The target is a TfoX N-terminal domain-containing protein from Planctomycetaceae, possibly a single domain of it: MPYSQSLAGRTRDLLAGRRDIEEKRMFGGIVFLLNGNMLVGIWKDSIIARLGAEEAEAALQEPDVGPFDITGKPMKNWVLVGPDGVDTDEQLRSWIDRAERFVWTLPAK

The starting binder is a 114-residue nanobody: QVQLQESGGGLVQAGGSLRLSCAASGSIDSSATMGWYRQAPGKQREFVAISTAGGTSYAGSVKGRFTISRDNAKNTVYLQMNSLEPEDTAVYYCNVWQNRVDYWGQGTQVTVSA

Folding the sequences together gives this model.
């Protein structure tokens, strides 16, 4: 499998019932969109989270967080969070909430 | 609904220390993001530090000098500021993000004289 179905299921469950959330297959994984804007995604055993540039730079200091650079260049607004950084639903919810804080400010698509 | 009140600001000489406190009224989830931001005159508000379920993060300009901590039992977040520099002069704002709402305090002034 190109992405963890367990992590995808946990993420889907935390976002369940949210009418402004869409789920799509993209880039060999699963992406969740808030009002049409990419929010978080499942990439292999990890979460990608769209935090915005300032919050992403700060998050890189945390354990289990790295740049999201599948194109050979780090994407400034995004981080990759490894499995140990999303081991509990509390951690996973926190990353979703942090991504929402940035994405909520974007125009709906 | 959450209301935030900062305290602990003041005038301090360069090299000194201050401890800011932010008391919250209302319920704060353990998974909520709590943090400190600051705004110097004529500048945009900038990130200082956050405390999350996964740990803490700091702006590069304050890392090693500032320490964020939180006491969930008291609904309070702290910012210990050591080795203060004149460039740290700003209004410091407490922030809580939860349930799709940013809550902001009214700010506390920190002034660092040379």
């Amino acid at each position: 499998m190109p992405y963890s179905q367990s992590l995808a299921g946990r993420t889907r469950d935390l976002l369940a019932g949210r009418r402004d959330i869409e789920e799509k297959r993209m880039f060999g994984g699963i992406v969740f969109l808030l009002n049409g804007n990419m929010l978080v995604g499942i990439w292999k055993d990890s979460i990608i989270a769209r935090l915005g540039a300032e919050e992403a730079e700060a998050a890189l200091q945390e354990p289990d967080v790295g740049p999201f650079d599948i194109t050979g260049k780090p994407m400034k607004n995004w981080v990759l969070v490894g499995p140990d950084g999303v081991d509990t639903d509390e951690q996973l919810r926190s990353w979703i909430d942090r991504a929402e804080r940035f994405v909520w400010t974007l125009p709906a698509k | 609904q959450v209301q935030l009140q900062e305290s602990g600001g003041g005038l301090v000489q360069a090299g000194g220390s201050l401890r800011l406190s932010c008391a919250a009224s209302g319920s704060i989830d353990s998974s909520a993001t709590m943090g400190w931001y600051r705004q110097a005159p004529g500048k945009q508000r900038e990130f200082v530090a956050i405390s999350t379920a996964g740990g803490t993060s700091y702006a590069g300009s304050v890392k090693g000098r500032f320490t964020i901590s939180r006491d969930n039992a008291k609904n309070t977040v702290y910012l210990q500021m050591n080795s203060l520099e004149p460039e740290d002069t700003a209004v410091y704002y407490c922030n809580v993000w939860q349930n799709r709402v940013d809550y902001w305090g009214q700010g506390t002034q920190v002034t660092v004289s040379a």

The site is largely helical and rich in charge. The binder's framework and CDR2 meet target residues from Glu54 to Glu62, while all three CDRs reach a stretch from target Glu90 to Trp104 that includes Arg98 and Arg101. Numbering runs sequentially along each chain, without an antibody scheme.

All structures and binding effects here come from computation, not experiment. Each design is built on and compared with the reference, the best design so far, which is initially the starting nanobody.

## Design 1

Binder Asn95 goes to Tyr and Trp97 to Asp, both in CDR3. Asn95 hydrogen-bonds to target Arg101. Trp97 lies against target Asp97, Glu100 and Arg101 and hydrogen-bonds to the Asp97 backbone.

The takeaway for this pair is that predicted binding deteriorates sharply. No reliable pose emerges. Replacing a broad ring with a carboxylate beside target acids is plausibly costly, but either swap could be responsible.

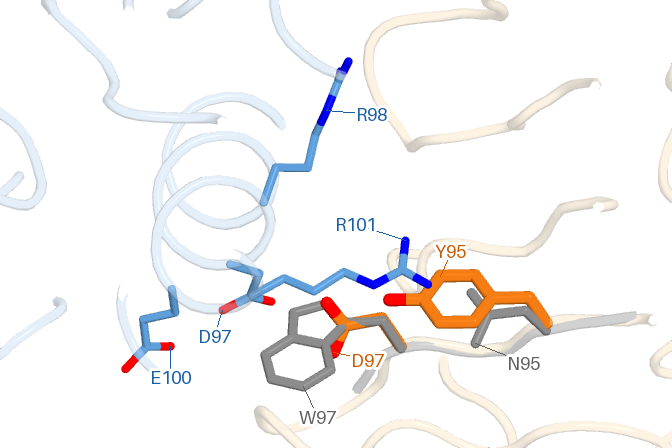
Asn95 to Tyr and Trp97 to Asp, overlaid on the reference pose near target Asp97, Glu100 and Arg101, with old side chains gray, new ones orange and target residues blue. In every panel, a dashed line is a polar contact in that particular model; only those that persist from model to model count as bonds in the text.

## Design 2

Binder Asn95, the hydrogen-bond partner of target Arg101, goes to Trp on its own.

The modelled complex is far less tight than the reference, and its arrangement is uncertain. Since Tyr here is also part of a large loss, the position probably has little room for an aromatic ring.

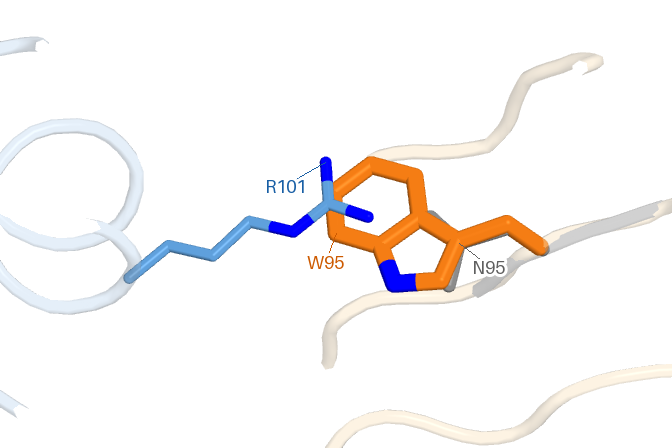
Asn95 to Trp, overlaid on the reference pose beside target Arg101.

## Design 3

Binder Gly54, in CDR2, goes to Ser. The glycine only grazes target Glu62.

For this variant, the interface is predicted to bind better. Ser54 rests against target Trp95 and hydrogen-bonds to Arg98, while binder Trp97 picks up contact with target Trp104. A small hydroxyl side chain seems to fill unused space and offer the arginine a partner. This design becomes the reference.

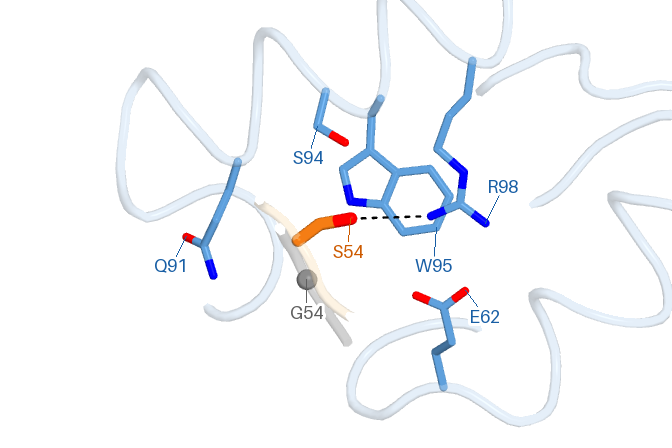
Gly54 to Ser, with target Glu62, Ser94, Trp95 and Arg98.

## Design 4

Binder Ser31, in CDR1, goes to Phe, and Thr52, in CDR2, goes to Ala. Ser31 touches target Arg93, and Thr52 leans on target Arg98.

With these swaps, binding is expected to improve. Phe31 covers target Arg93 and Asp97, while Ala52 only skims Ser94 and Arg98. Binder Ser54 gains hydrogen bonding to target Ser94, and binder Ser57 to target Arg98. The smaller residue at 52 may let CDR2 settle closer, though the credit cannot be divided. Both swaps enter the reference.

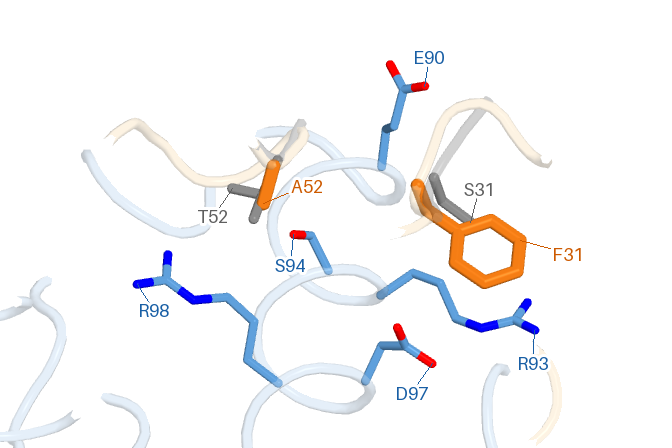
Ser31 to Phe and Thr52 to Ala, with target Arg93, Ser94, Asp97 and Arg98.

## Design 5

Binder Asn95 and Arg100 both go to Tyr. Asn95 bonds to target Arg101. Arg100, also in CDR3, forms salt bridges with target Asp20 and Glu100, lies against Trp104 and sits near the like-charged Arg18.

The computed verdict is severe impairment, with no dependable docking. A ring at 95 may be enough to explain it, so this says little about position 100.

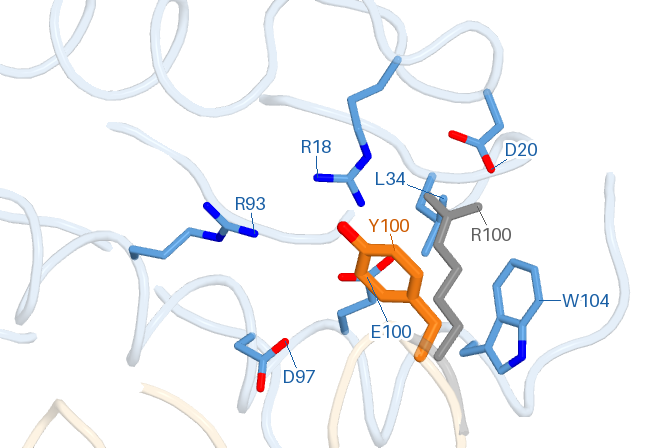
Arg100 to Tyr, overlaid on the reference pose near target Arg18, Asp20, Glu100 and Trp104.

## Design 6

Binder Ser54 goes to Trp and Tyr58 to Leu, both in CDR2. Ser54 hydrogen-bonds to target Ser94 and Arg98 and touches Trp95. Tyr58 bonds through its backbone to target Gln61.

The predicted annotation is strongly affinity-reducing, and the binder cannot be placed with confidence. Leucine could keep a backbone bond, so the likelier cause is a bulky indole in the serine's snug polar niche.

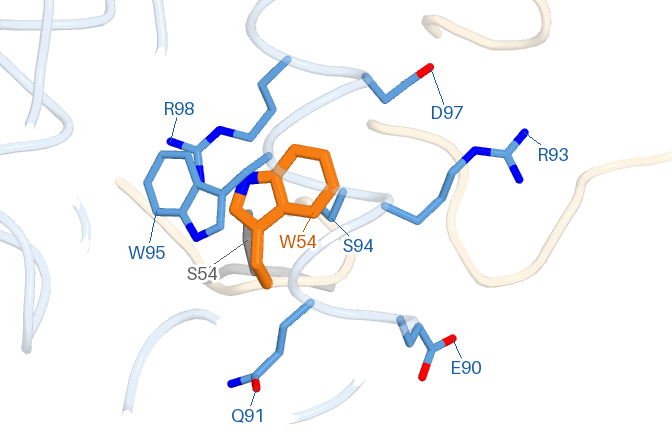
Ser54 to Trp, overlaid on the reference pose near target Ser94, Trp95 and Arg98.

## Design 7

Binder Gly55, in CDR2, goes to Thr. The glycine makes only faint contact with target Glu62 and Arg98.

The takeaway is that modelled binding deteriorates. Thr55 touches and hydrogen-bonds to target Glu62, but neighboring Ser54 loses its bonding to target Ser94 and its contact with Trp95. A side chain here appears to shift the loop, giving up more than it gains.

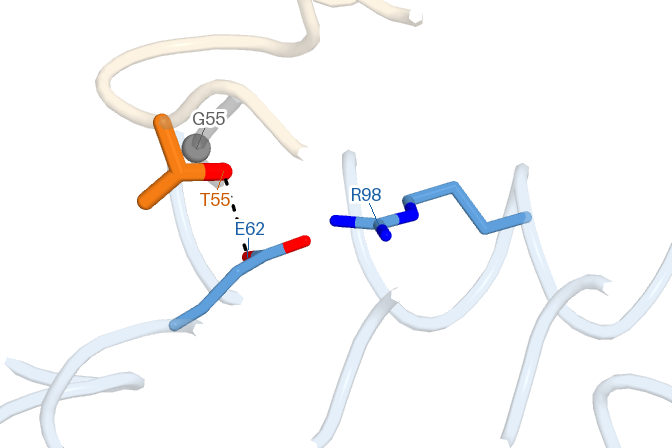
Gly55 to Thr, with target Glu62 and Arg98.

## Design 8

Binder Ile50 goes to Gln and Gly55 to Ser, both in CDR2. Ile50 brushes target Arg98, and Gly55 is marginally in touch with target Glu62 and Arg98.

This complex is predicted to bind less tightly than the reference. Gln50 hydrogen-bonds to target Glu55, and Ser55 to target Glu62. However, binder Tyr37 loses its packing against target Arg101, and Ser54 again gives up its bonding to target Ser94. The repeat suggests that the loop needs glycine at 55, though Gln50 may contribute.

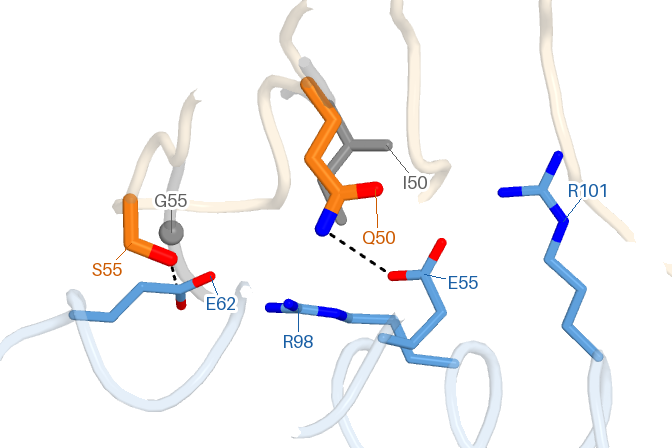
Ile50 to Gln and Gly55 to Ser, with target Glu55, Glu62, Arg98 and Arg101.

## Design 9

Binder Thr56, in CDR2, goes to Tyr, and Asn95 goes to Asp. Thr56 hardly reaches target Glu62, while Asn95 bonds to target Arg101.

For this variant, the computed interface binds much worse. Tyr56 stays peripheral, Asp95 forms a salt bridge with target Arg101, and binder Arg100 loses its packing against target Glu100. These contacts do not explain so large a drop. Burying a charge at 95 might be costly, but neither swap is isolated.

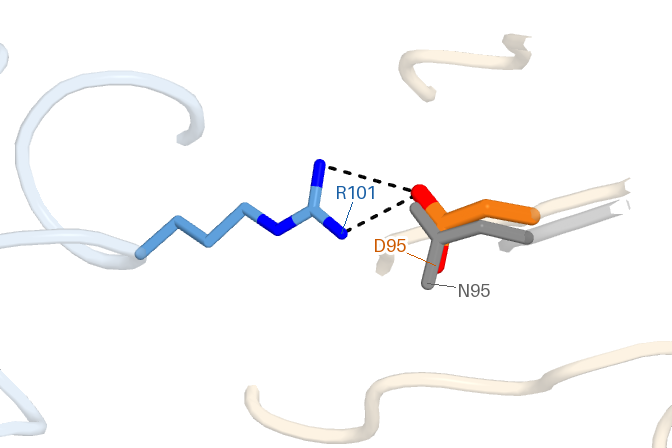
Asn95 to Asp, with target Arg101.

## Design 10

Binder Phe31 goes to Ile and Ser54 to Val. Phe31 lies over target Arg93 and Asp97, and Ser54 engages target Ser94, Trp95 and Arg98.

With these swaps, binding is expected to weaken. Ile31 keeps only Arg93, and Val54 touches target Gln91 in place of the serine's partners. Binder Ser30 and Ser57 also lose hydrogen bonds to target Glu90 and Arg98, respectively. The missing hydroxyl at 54 is a plausible cause, with Ile31's share unknown.

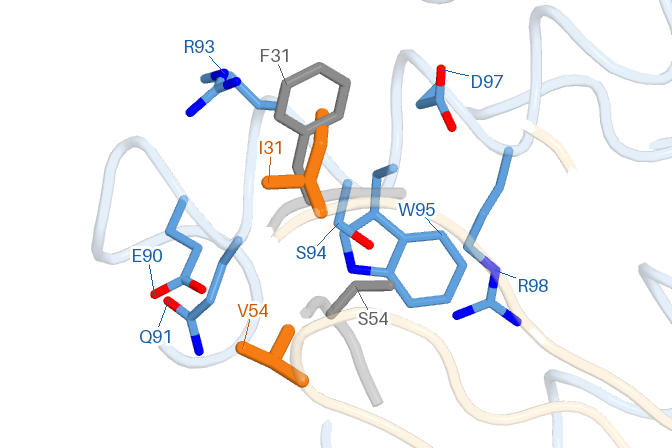
Phe31 to Ile and Ser54 to Val, with target Gln91, Arg93, Ser94, Asp97 and Arg98.

## Design 11

Binder Ala53, in CDR2, goes to Tyr. The alanine sits against target Glu90, and its backbone hydrogen-bonds to target Ser94.

The predicted verdict is heavy impairment, with no trustworthy pose. With the loop's backbone this close to the helix, a tyrosine ring probably has nowhere to go.

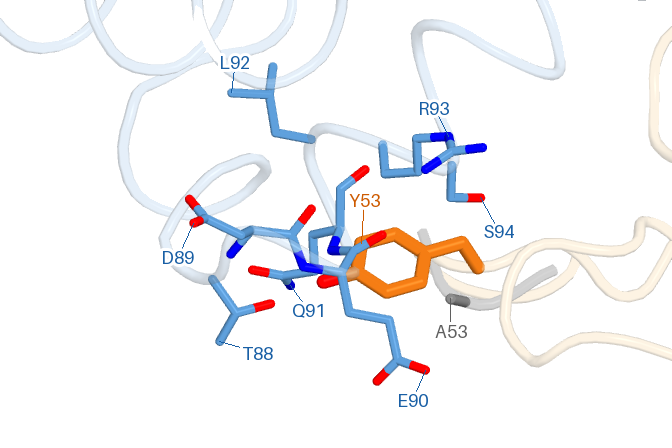
Ala53 to Tyr, overlaid on the reference pose near target Glu90, Gln91, Arg93 and Ser94.

## Design 12

Binder Tyr58 goes to Arg. Its contact is a backbone hydrogen bond to target Gln61.

The computed annotation is roughly affinity-neutral. Arg58 keeps the same bond, which likely explains why so different a side chain matters so little. The reference retains Tyr58.

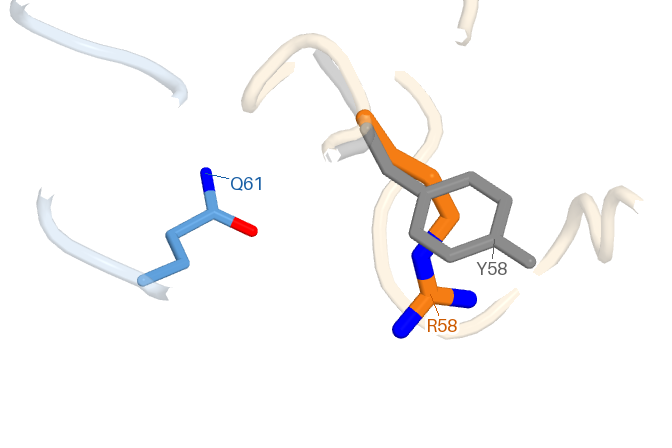
Tyr58 to Arg, with target Gln61.

## Design 13

Binder Asp102, in CDR3, goes to Ser. The aspartate forms a salt bridge with target Arg101.

The takeaway is that predicted binding falls steeply. Ser102 scarcely reaches the arginine. The salt bridge is gone and the small polar side chain seems to offer nothing in return, though this does not show that a charge is required.

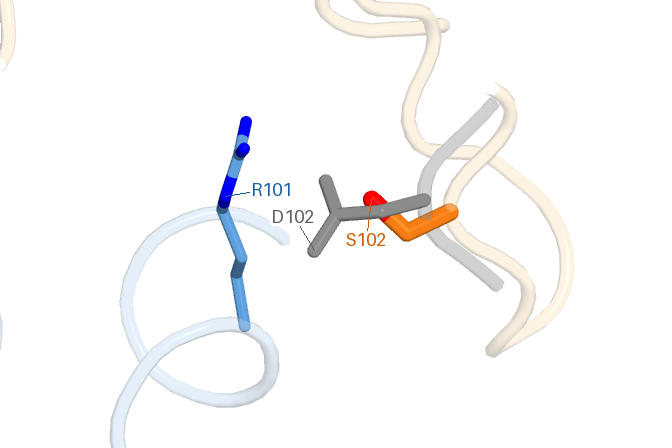
Asp102 to Ser, with target Arg101.

## Design 14

Binder Ser54 goes to Met. The serine nestles against target Ser94 and Trp95, hydrogen-bonding to Ser94 and Arg98.

The modelled complex is much less tight than the reference. Like valine, Met54 contacts target Gln91 and makes none of the serine's hydrogen bonds. This lone swap supports the inference that the niche suits a small polar residue.

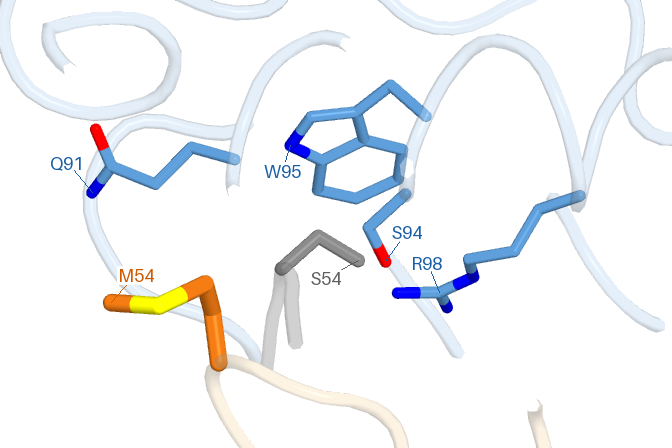
Ser54 to Met, with target Gln91, Ser94, Trp95 and Arg98.

## Design 15

Binder Trp97 goes to Gln and Asp102 to Tyr. Trp97 spans target Asp97, Glu100, Arg101 and Trp104, and Asp102 pairs with target Arg101.

For this variant, the interface is predicted to bind far worse, and no convincing pose is found. Glutamine probably cannot replace the indole's broad surface, but Tyr102 could also be at fault.

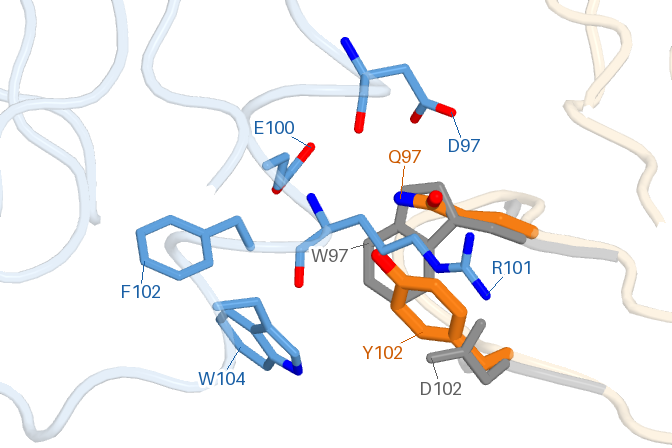
Trp97 to Gln and Asp102 to Tyr, overlaid on the reference pose near target Asp97, Glu100, Arg101 and Trp104.

## Design 16

Binder Arg100 goes to Ile. The arginine bridges to target Asp20 and Glu100, touches Trp104 and lies close to Arg18.

With this swap, binding is expected to weaken. Ile100 keeps only the Trp104 contact, and binder Tyr37 loses its packing against target Arg101. The salt bridges appear to be worth more than any relief from repulsion by target Arg18.

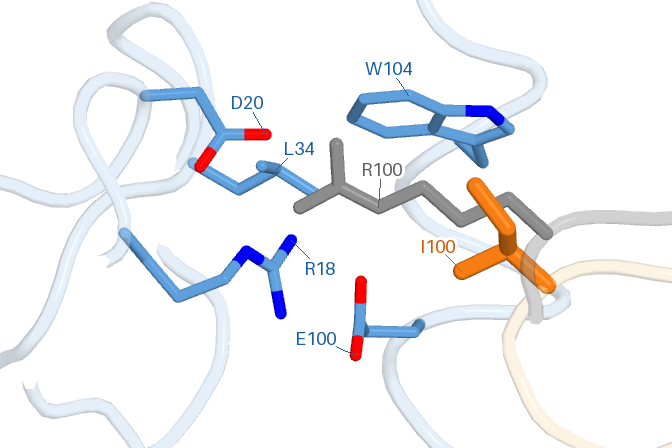
Arg100 to Ile, with target Arg18, Asp20, Glu100 and Trp104.

## Design 17

Binder Asp102, the salt-bridge partner of target Arg101, goes to Leu.

The computed verdict is a large improvement. Leu102 itself has only slight contact with Arg101, but the interface rearranges. Binder Thr33 now rests against target Arg101, binder Phe47 gains target Glu55, and Phe31 moves from target Arg93 to Glu90. Binder Ser30 and Tyr37 lose hydrogen bonds to target Glu90 and Arg101, respectively.

The salt bridge is therefore dispensable in this model. Leucine may help CDR3 seat differently in a way serine cannot, although the contacts do not establish why. This design becomes the reference.

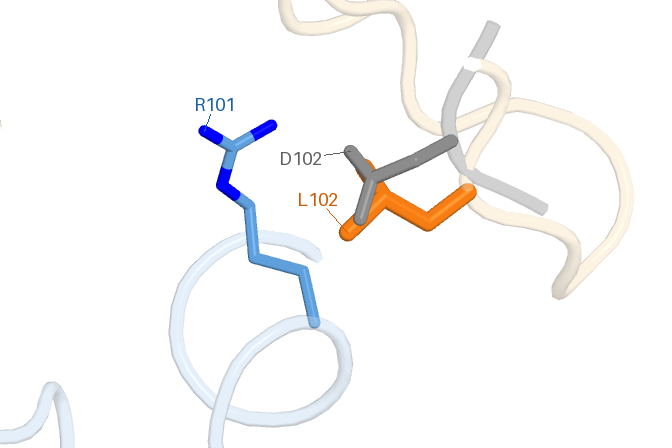
Asp102 to Leu, with target Arg101.

## Design 18

Binder Phe31, now resting against target Glu90, goes back to Ser.

The predicted annotation is about affinity-neutral. Ser31 only grazes Glu90, so the ring seems to add little in this arrangement. That hints that Ala52 mattered in design 4, but the background has since changed. The reference keeps Phe31.

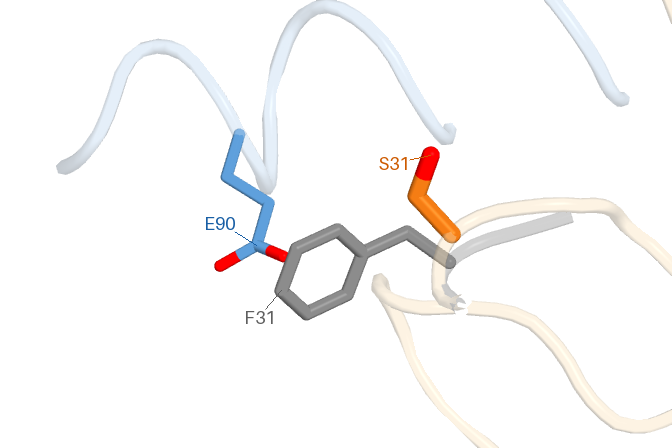
Phe31 to Ser, with target Glu90.

## Design 19

Binder Leu102, in light contact with target Arg101, goes to Ile.

The takeaway is that modelled binding deteriorates greatly. Ile102 has no consistent target contact, and binder Ile50 loses its packing against target Arg98. Hydrophobicity alone is apparently not enough. Isoleucine branches next to the backbone and may shape CDR3 differently, though the contacts leave the cause open.

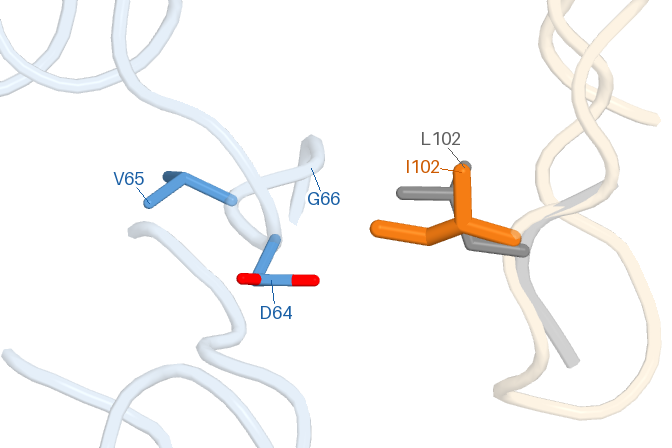
Leu102 to Ile, with the reference binder overlaid on the new pose near target Asp64, Val65 and Gly66.

## What the target wants

The best design overall is design 17, which carries Ser31 to Phe, Thr52 to Ala, Gly54 to Ser and Asp102 to Leu. It is predicted to bind far better than the start, with a confidently modelled interface.

Its sequence is: QVQLQESGGGLVQAGGSLRLSCAASGSIDSFATMGWYRQAPGKQREFVAISAASGTSYAGSVKGRFTISRDNAKNTVYLQMNSLEPEDTAVYYCNVWQNRVLYWGQGTQVTVSA

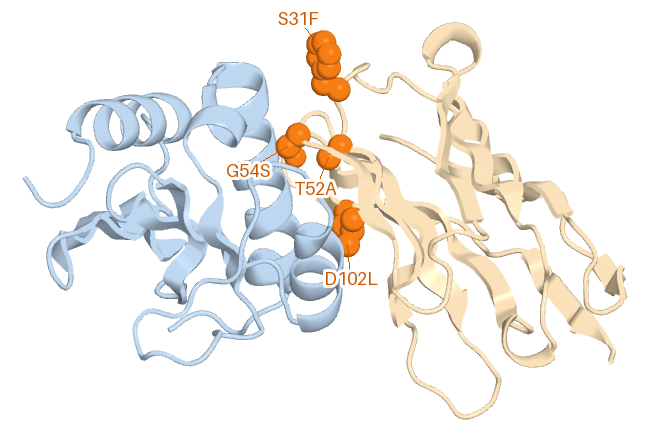
The whole complex, with the target pale blue, the binder pale orange and side chains that differ from the start as orange spheres.

The predictions favor a compact CDR2 held close to target Glu90, Ser94, Trp95 and Arg98. That means small residues at binder positions 52 and 53, serine at 54 for hydrogen bonding, and glycine at 55. Binder Tyr37, Phe47 and Ser57 hold the neighboring stretch from target Glu54 to Glu62, though none is tested by a swap.

In CDR3, they favor a small neutral amide at 95 facing target Arg101, arginine at 100 to pair with target Asp20, and specifically leucine at 102. Trp97 supplies a broad surface from target Asp97 to Trp104 and looks worth keeping, although it is only ever replaced alongside another swap. Binder positions 31 and 58 appear more tolerant.

The predictions disfavor aromatic bulk at binder 53 and 95, larger hydrophobic residues at 54, and serine or isoleucine at 102. They also argue against adding a hydrogen bond at 55 at the expense of those made by Ser54.